# Side-chain recognition between a minibinder and a DUF35 protein

The target is a bacterial DUF35 domain-containing protein, possibly a single domain of it.

Target sequence: MTEAGGKIAFVDYLILDDPPYLQAQECTSCGARYFDRRNACASCFEDQFRSVAIDQEGVVTSFSIVQMGPIPYVSAVVDCAGTSVKCTIMNVEPSPEYVTLGMQVKLMTYSMGEDSEGTEAIAFGFEPI

The binder is a 73-residue miniprotein.

Starting sequence: GFPAMLELTAFFEDGSELVKYKYVEANLGRKEFKEMIMREFMSYIKEAERIKGRKPVRAEVFATDGLEMTWNN

Predicted structure:
Amino acid sequence: MTEAGGKIAFVDYLILDDPPYLQAQECTSCGARYFDRRNACASCFEDQFRSVAIDQEGVVTSFSIVQMGPIPYVSAVVDCAGTSVKCTIMNVEPSPEYVTLGMQVKLMTYSMGEDSEGTEAIAFGFEPI
Amino acid sequence: GFPAMLELTAFFEDGSELVKYKYVEANLGRKEFKEMIMREFMSYIKEAERIKGRKPVRAEVFATDGLEMTWNN
Repeated sequence: MTEAGGKIAFVDYLILDDPPYLQAQECTSCGARYFDRRNACASCFEDQFRSVAIDQEGVVTSFSIVQMGPIPYVSAVVDCAGTSVKCTIMNVEPSPEYVTLGMQVKLMTYSMGEDSEGTEAIAFGFEPI
Repeated sequence: GFPAMLELTAFFEDGSELVKYKYVEANLGRKEFKEMIMREFMSYIKEAERIKGRKPVRAEVFATDGLEMTWNN
């Protein structure tokens, strides 16, 4: 349980170390990786996992410019040395002029603000290198 | 609050997909925000079934803050 007045990761798989990183659960039998907690591997159905830290840098393998809400954003999949991460691309204009397939990006974190008890929630995205 | 855009996707046996985008902003704590997302997700699965006339085989939600959930029929 996170202490009041501190920082917490908004998603469990974001580890707030220095530097922050994403942690996957890797099936020890087949190598499939997951960011959620699982009782069994969805690919091979074995039940043993180990935690692995995902590379901080990756390349955009797919993206969409989403303009359905009040603020346009980039929805993307980033390949971090063999592990795909669904994420947003931050700190870039959300247009095809500025976002391309193969674009190099790195993990970044940002504050989502504080709750009523002063606890700051931290989320992640990726940003151009 | 915790503003987010939700990307809700339902997948059907014939290979088709139905995607919905929904902006959410709530003055809620992290736990309550995640619970709201779960409710929106389950509601969307029912909506997708009504639109397509058959139950999805799988569904996903992605929030722009990194929250992701999956559902399998």

The site on the target spans strands and loops, including nonpolar F10, V66, M68, P70 and M112 and polar Y73, S75, K86 and T88. All structures and binding outcomes here are computed predictions, not measurements. Each design mutates the best design so far and is compared with it.

## 1. Y23T

Binder Y23, on strand 2, rests against target P70. The predicted effect of Y23T is negative, and tyrosine stays. No reliable pose emerges, but threonine probably cannot cover proline as an aromatic ring does.

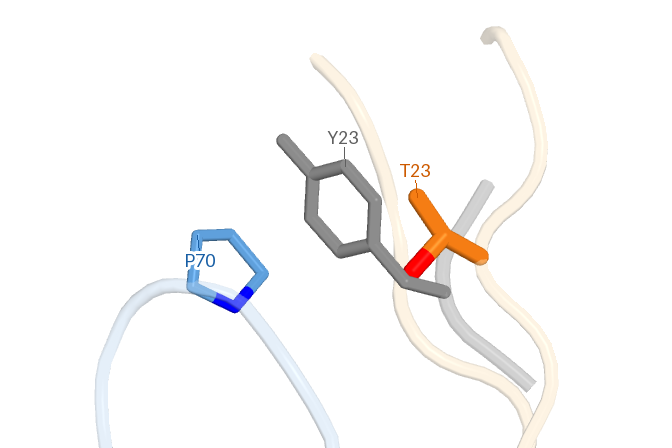
Y23T beside target P70, with the old side chain gray, the new one orange and the target blue. The close-ups each come from a single predicted structure, whose polar contacts are dashed; some don't hold up in repeat predictions, and the text doesn't count them.

## 2. G29S and D65G

Both mutations lie in binder loops: G29 has no steady partner, while D65 meets target F10 and M112. The pair is predicted to stabilize the complex greatly and is carried forward.

S29 grazes target D115, and G65 skims the patch around target F10 and Y110. Binder F2 gains target E114, and binder N27 hydrogen-bonds to the target's S116 backbone. Removing a charge from nonpolar surroundings may help, though neither mutation is tested alone.

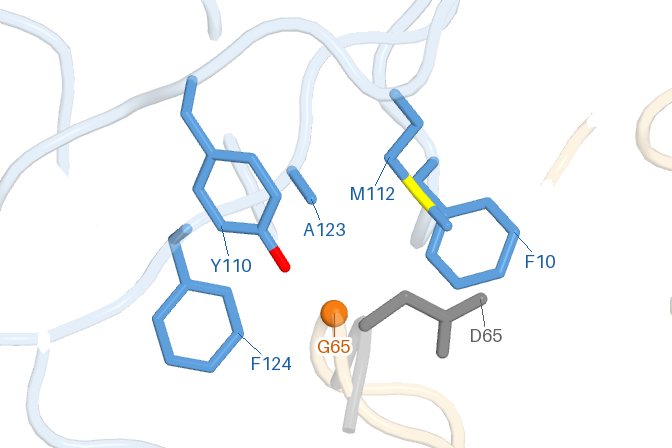
D65G among target F10, Y110, M112, A123 and F124.

## 3. F2A and E7R

On strand 1, binder F2 contacts target M112, E114, D115 and A121. Binder E7 hydrogen-bonds to target Y73 and S75 and forms a salt bridge with K86. This design is expected to be a much weaker binder. Its placement is uncertain, but lost bulk and a positive charge facing lysine are plausible causes.

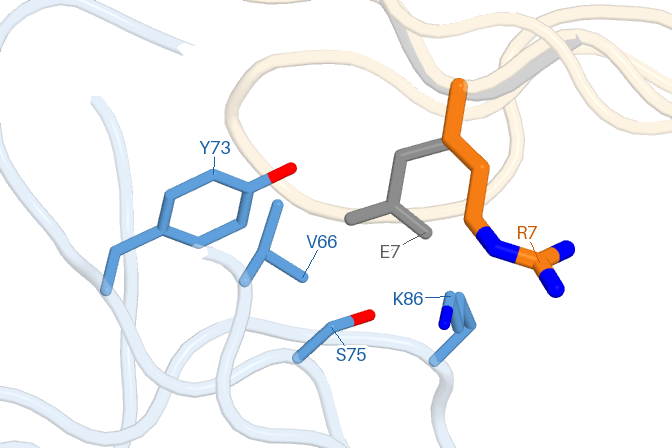
E7R, overlaid on the earlier pose, near target Y73, S75 and K86.

## 4. L28K and T64Y

In the binder's loops, L28 brushes target D115 and T64 sits against target Y73 and T88. The mutations are predicted to destabilize the complex. K28 makes only glancing contact and Y64 keeps both partners, but contacts elsewhere with target E114, S116 and K86 disappear. The larger ring may displace the binder.

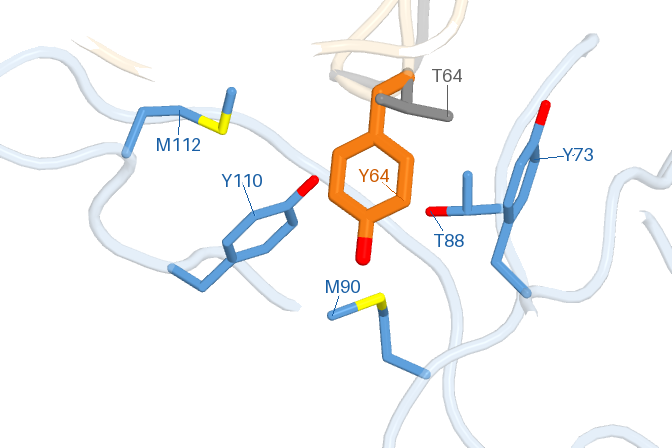
T64Y beside target Y73, T88 and Y110.

## 5. S29T and T64D

Binder S29 lightly touches target D115, and binder T64 contacts target Y73 and T88. Here the predicted effect is negative. T29 reaches target E117, while D64 trades its packing for backbone hydrogen bonds with target T88 and Y110. These may not repay the cost of stripping water from a carboxylate.

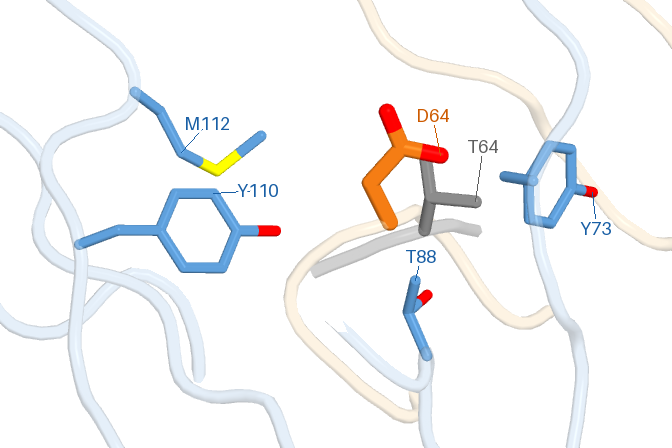
T64D with target Y73, T88, Y110 and M112.

## 6. F2I and Y21N

Binder F2 lies against target M112, E114, D115 and A121; binder Y21, on strand 2, covers target V66 and M68. A weaker binder is expected. I2 loses target A121 and N21 loses target V66, suggesting that less nonpolar surface is buried.

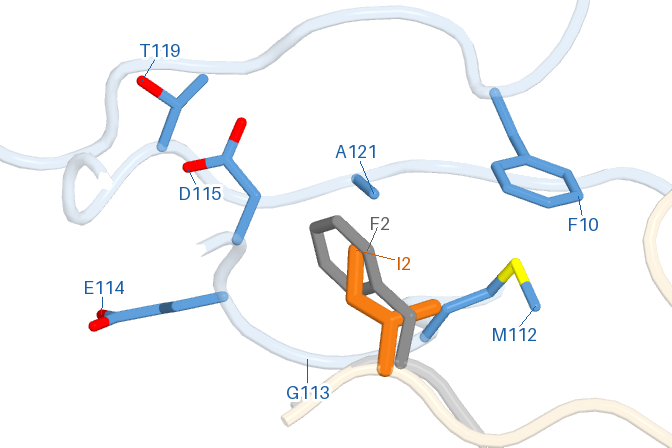
F2I near target M112, E114, D115 and A121.

## 7. L28N and G65Y

Binder L28 only grazes target D115, as binder G65 does the patch around target F10. The pair is predicted to destabilize the complex. N28 settles against target D115, and Y65 against target F10, Y110, M112 and A123. However, the contacts that binder F2 and N27 gained in design 2 vanish, so filling this space may disturb the fit elsewhere.

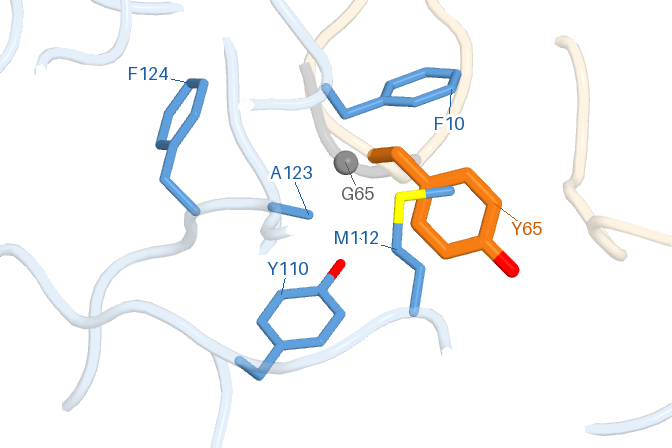
G65Y among target F10, Y110, M112 and A123.

## 8. E7S, Y21H and F33W

Binder E7 engages target Y73, S75 and K86, binder Y21 covers target V66 and M68, and binder F33, on helix 1, meets target F10. The predicted effect is strongly negative. No dependable pose results; serine's inability to form the salt bridge is one possible cause.

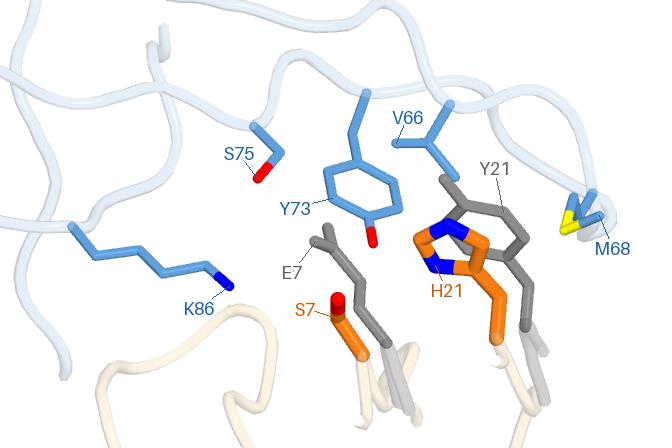
E7S and Y21H with target V66, M68, Y73, S75 and K86.

## 9. F2L

The ring of binder F2 spans target M112, E114, D115 and A121. With F2L, the design is expected to be a much stronger binder and becomes the best design so far.

L2 retains only target D115, but binder P3 takes up target M112. Binder L28 and S29 form backbone hydrogen bonds with target S116, replacing the bond from binder N27. The smaller side chain apparently lets its neighbors seat better.

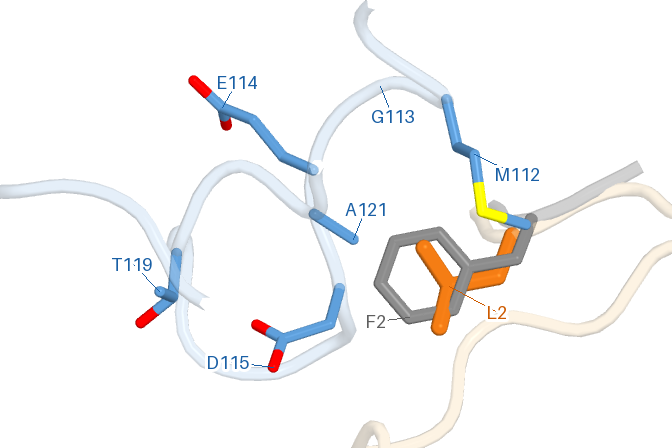
F2L beside target M112, E114, D115 and A121.

## 10. L2H and P3F

On strand 1, binder L2 and P3 touch target D115 and M112, respectively. Mutating both is predicted to destabilize the complex severely. H2 contacts target M112 and G113 and hydrogen-bonds to the former's backbone, but F3 finds no steady partner. Binder G1 loses its backbone bond with target E114, suggesting that the strand shifts.

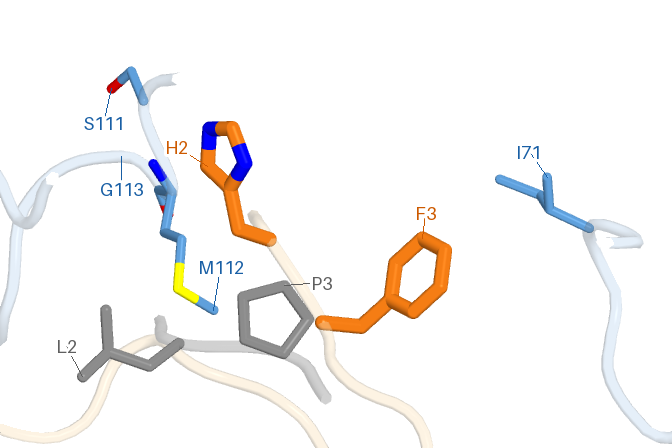
L2H and P3F near target M112 and G113, with the old binder overlaid on the new pose.

## 11. N27E and G66N

Binder loop residue N27 leans on target S116, and binder G66, on strand 4, makes a backbone hydrogen bond with target Y13. The predicted effect is negative and large. E27 scarcely reaches its partner, while N66 contacts target F10, V11, A123 and F124, bonding to the F124 backbone. Binder E7 loses target Y73, perhaps because the added side chain repositions the binder.

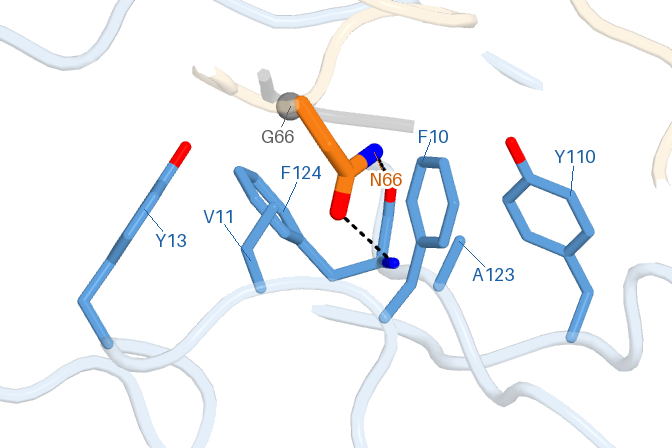
G66N among target F10, V11, Y13 and F124.

## 12. T64P

Binder T64 rests on target Y73 and T88. Proline here is expected to give a much weaker binder. P64 keeps only target Y73, and binder P3, L28 and F62 also lose interactions. Proline restricts the backbone and lacks an amide hydrogen, so it probably distorts the loop.

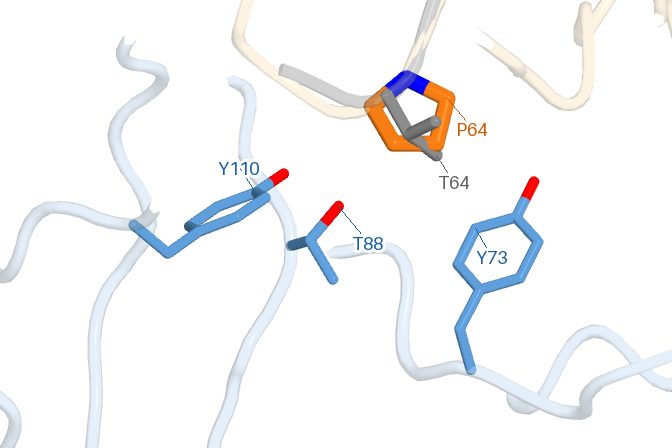
T64P beside target Y73, T88 and Y110.

## 13. R30L, K34I and E68Q

On helix 1, binder R30 contacts target I8 and F10, bonds to the A9 backbone and forms a salt bridge with D12. Binder K34 bonds to the target's F10 backbone, and binder E68, on strand 4, touches target K86. The predicted effect is positive, and all three mutations are kept.

L30 retains target I8 and F10 and adds a backbone hydrogen bond with D115. I34 grazes target F10, and Q68 still meets target K86. Nonpolar side chains may suit this patch better than long charged ones, though the contributions cannot be separated.

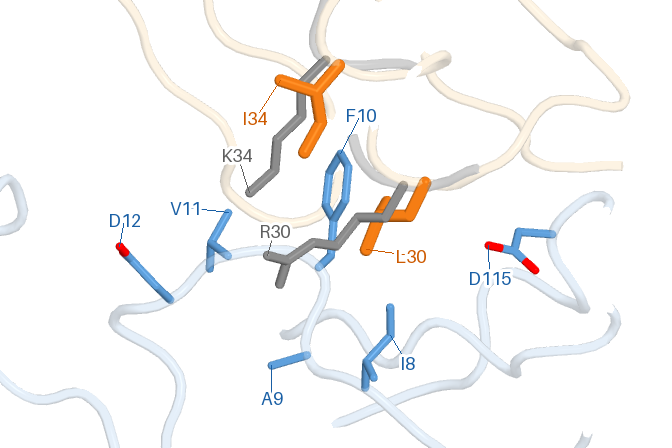
R30L and K34I near target I8, F10, D12 and D115.

## 14. Y21F, Y23F and L30V

Binder Y21 and Y23 cover target V66, M68 and P70, while binder L30 engages target I8, F10 and D115. The predicted effect is about neutral, so the best design so far stands. All these partners are retained, suggesting that the tyrosine hydroxyls contribute little.

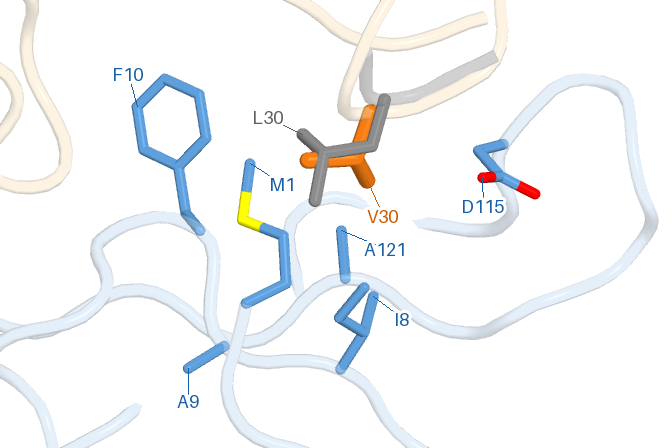
L30V with target I8, F10 and D115.

## 15. G1S, M38G and Q68L

The binder's terminal G1 brushes target M112 and E114, its helical M38 has no steady partner, and its Q68 touches target K86. The combination is predicted to destabilize the complex. S1 makes a backbone bond with target E114, L68 moves to target F10, and G38 remains unengaged. Glycine may weaken the helix, a cost that contacts would not reveal.

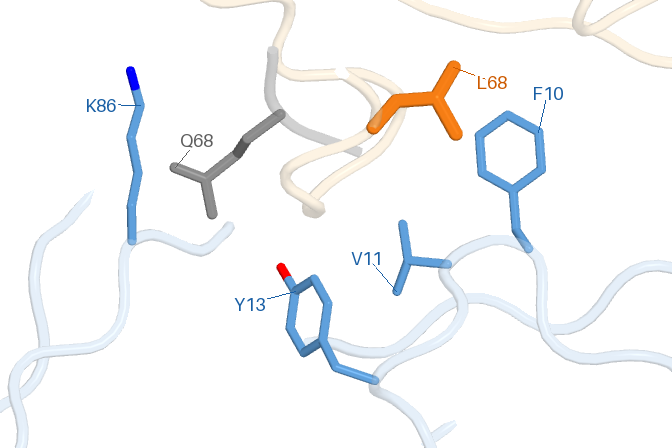
Q68L near target F10, V11, Y13 and K86.

## 16. Y21T and F62Y

Binder Y21 covers target V66 and M68, and binder F62, on strand 3, lies across target K86, C87 and T88. This design is expected to be a weaker binder. T21 keeps only target M68, Y62 keeps only target K86, and binder E7 loses target Y73. Thinner packing at both positions is a likely reason.

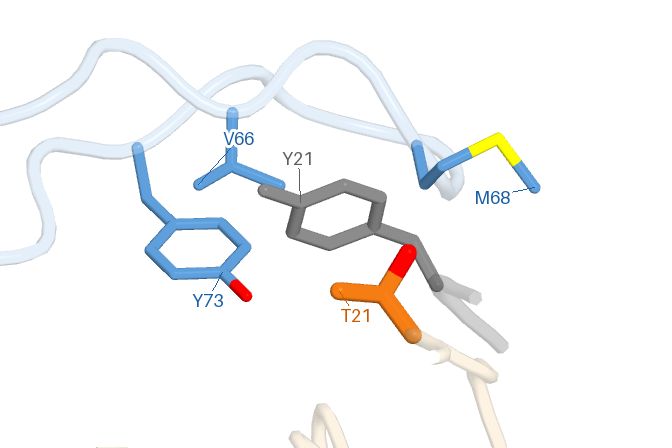
Y21T beside target V66, M68 and Y73.

## 17. P3R and T64S

Binder P3 meets target M112, and binder T64 meets target Y73 and T88. Together the mutations have a negative predicted effect. R3 keeps its partner and adds a backbone hydrogen bond, but S64 makes only faint contacts and binder F33 loses target F10. Threonine's methyl group may be needed for a snug fit.

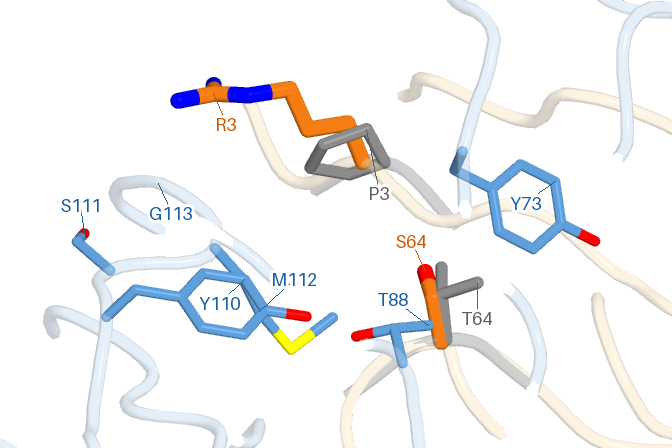
T64S and P3R with target Y73, T88, Y110 and M112.

## What the target wants from a binder

Design 13 is the best overall, carrying F2L, G29S, R30L, K34I, D65G and E68Q. Its interface is modeled with confidence, and it is expected to be a much stronger binder than the start.

Final sequence: GLPAMLELTAFFEDGSELVKYKYVEANLSLKEFIEMIMREFMSYIKEAERIKGRKPVRAEVFATGGLQMTWNN

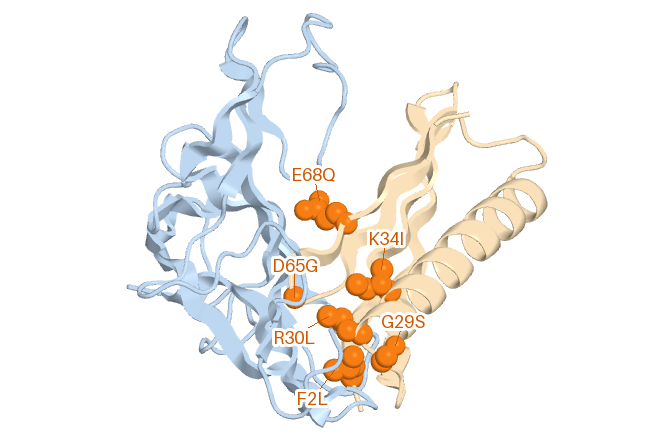
The final complex, with the target pale blue, the binder pale orange and side chains that differ from the start as orange spheres.

The predictions favor aromatic rings at binder positions 21 and 23 over target V66, M68 and P70, and nonpolar residues at binder positions 30 and 33 against target F10. They also favor keeping binder E7, F62 and T64 against the target strands bearing Y73, K86 and T88. Leucine at binder position 2, proline at 3 and glycines at 65 and 66 appear to permit a close fit with backbone hydrogen bonds.

The clearest mutations to avoid, each tested alone, are Y23T and T64P. Combined mutations also argue against reversing the charge at binder position 7, shrinking 21, or adding bulk at 64 through 66. Extra contacts at one residue often come with losses elsewhere, and the predictions favor side chains that let the whole interface seat.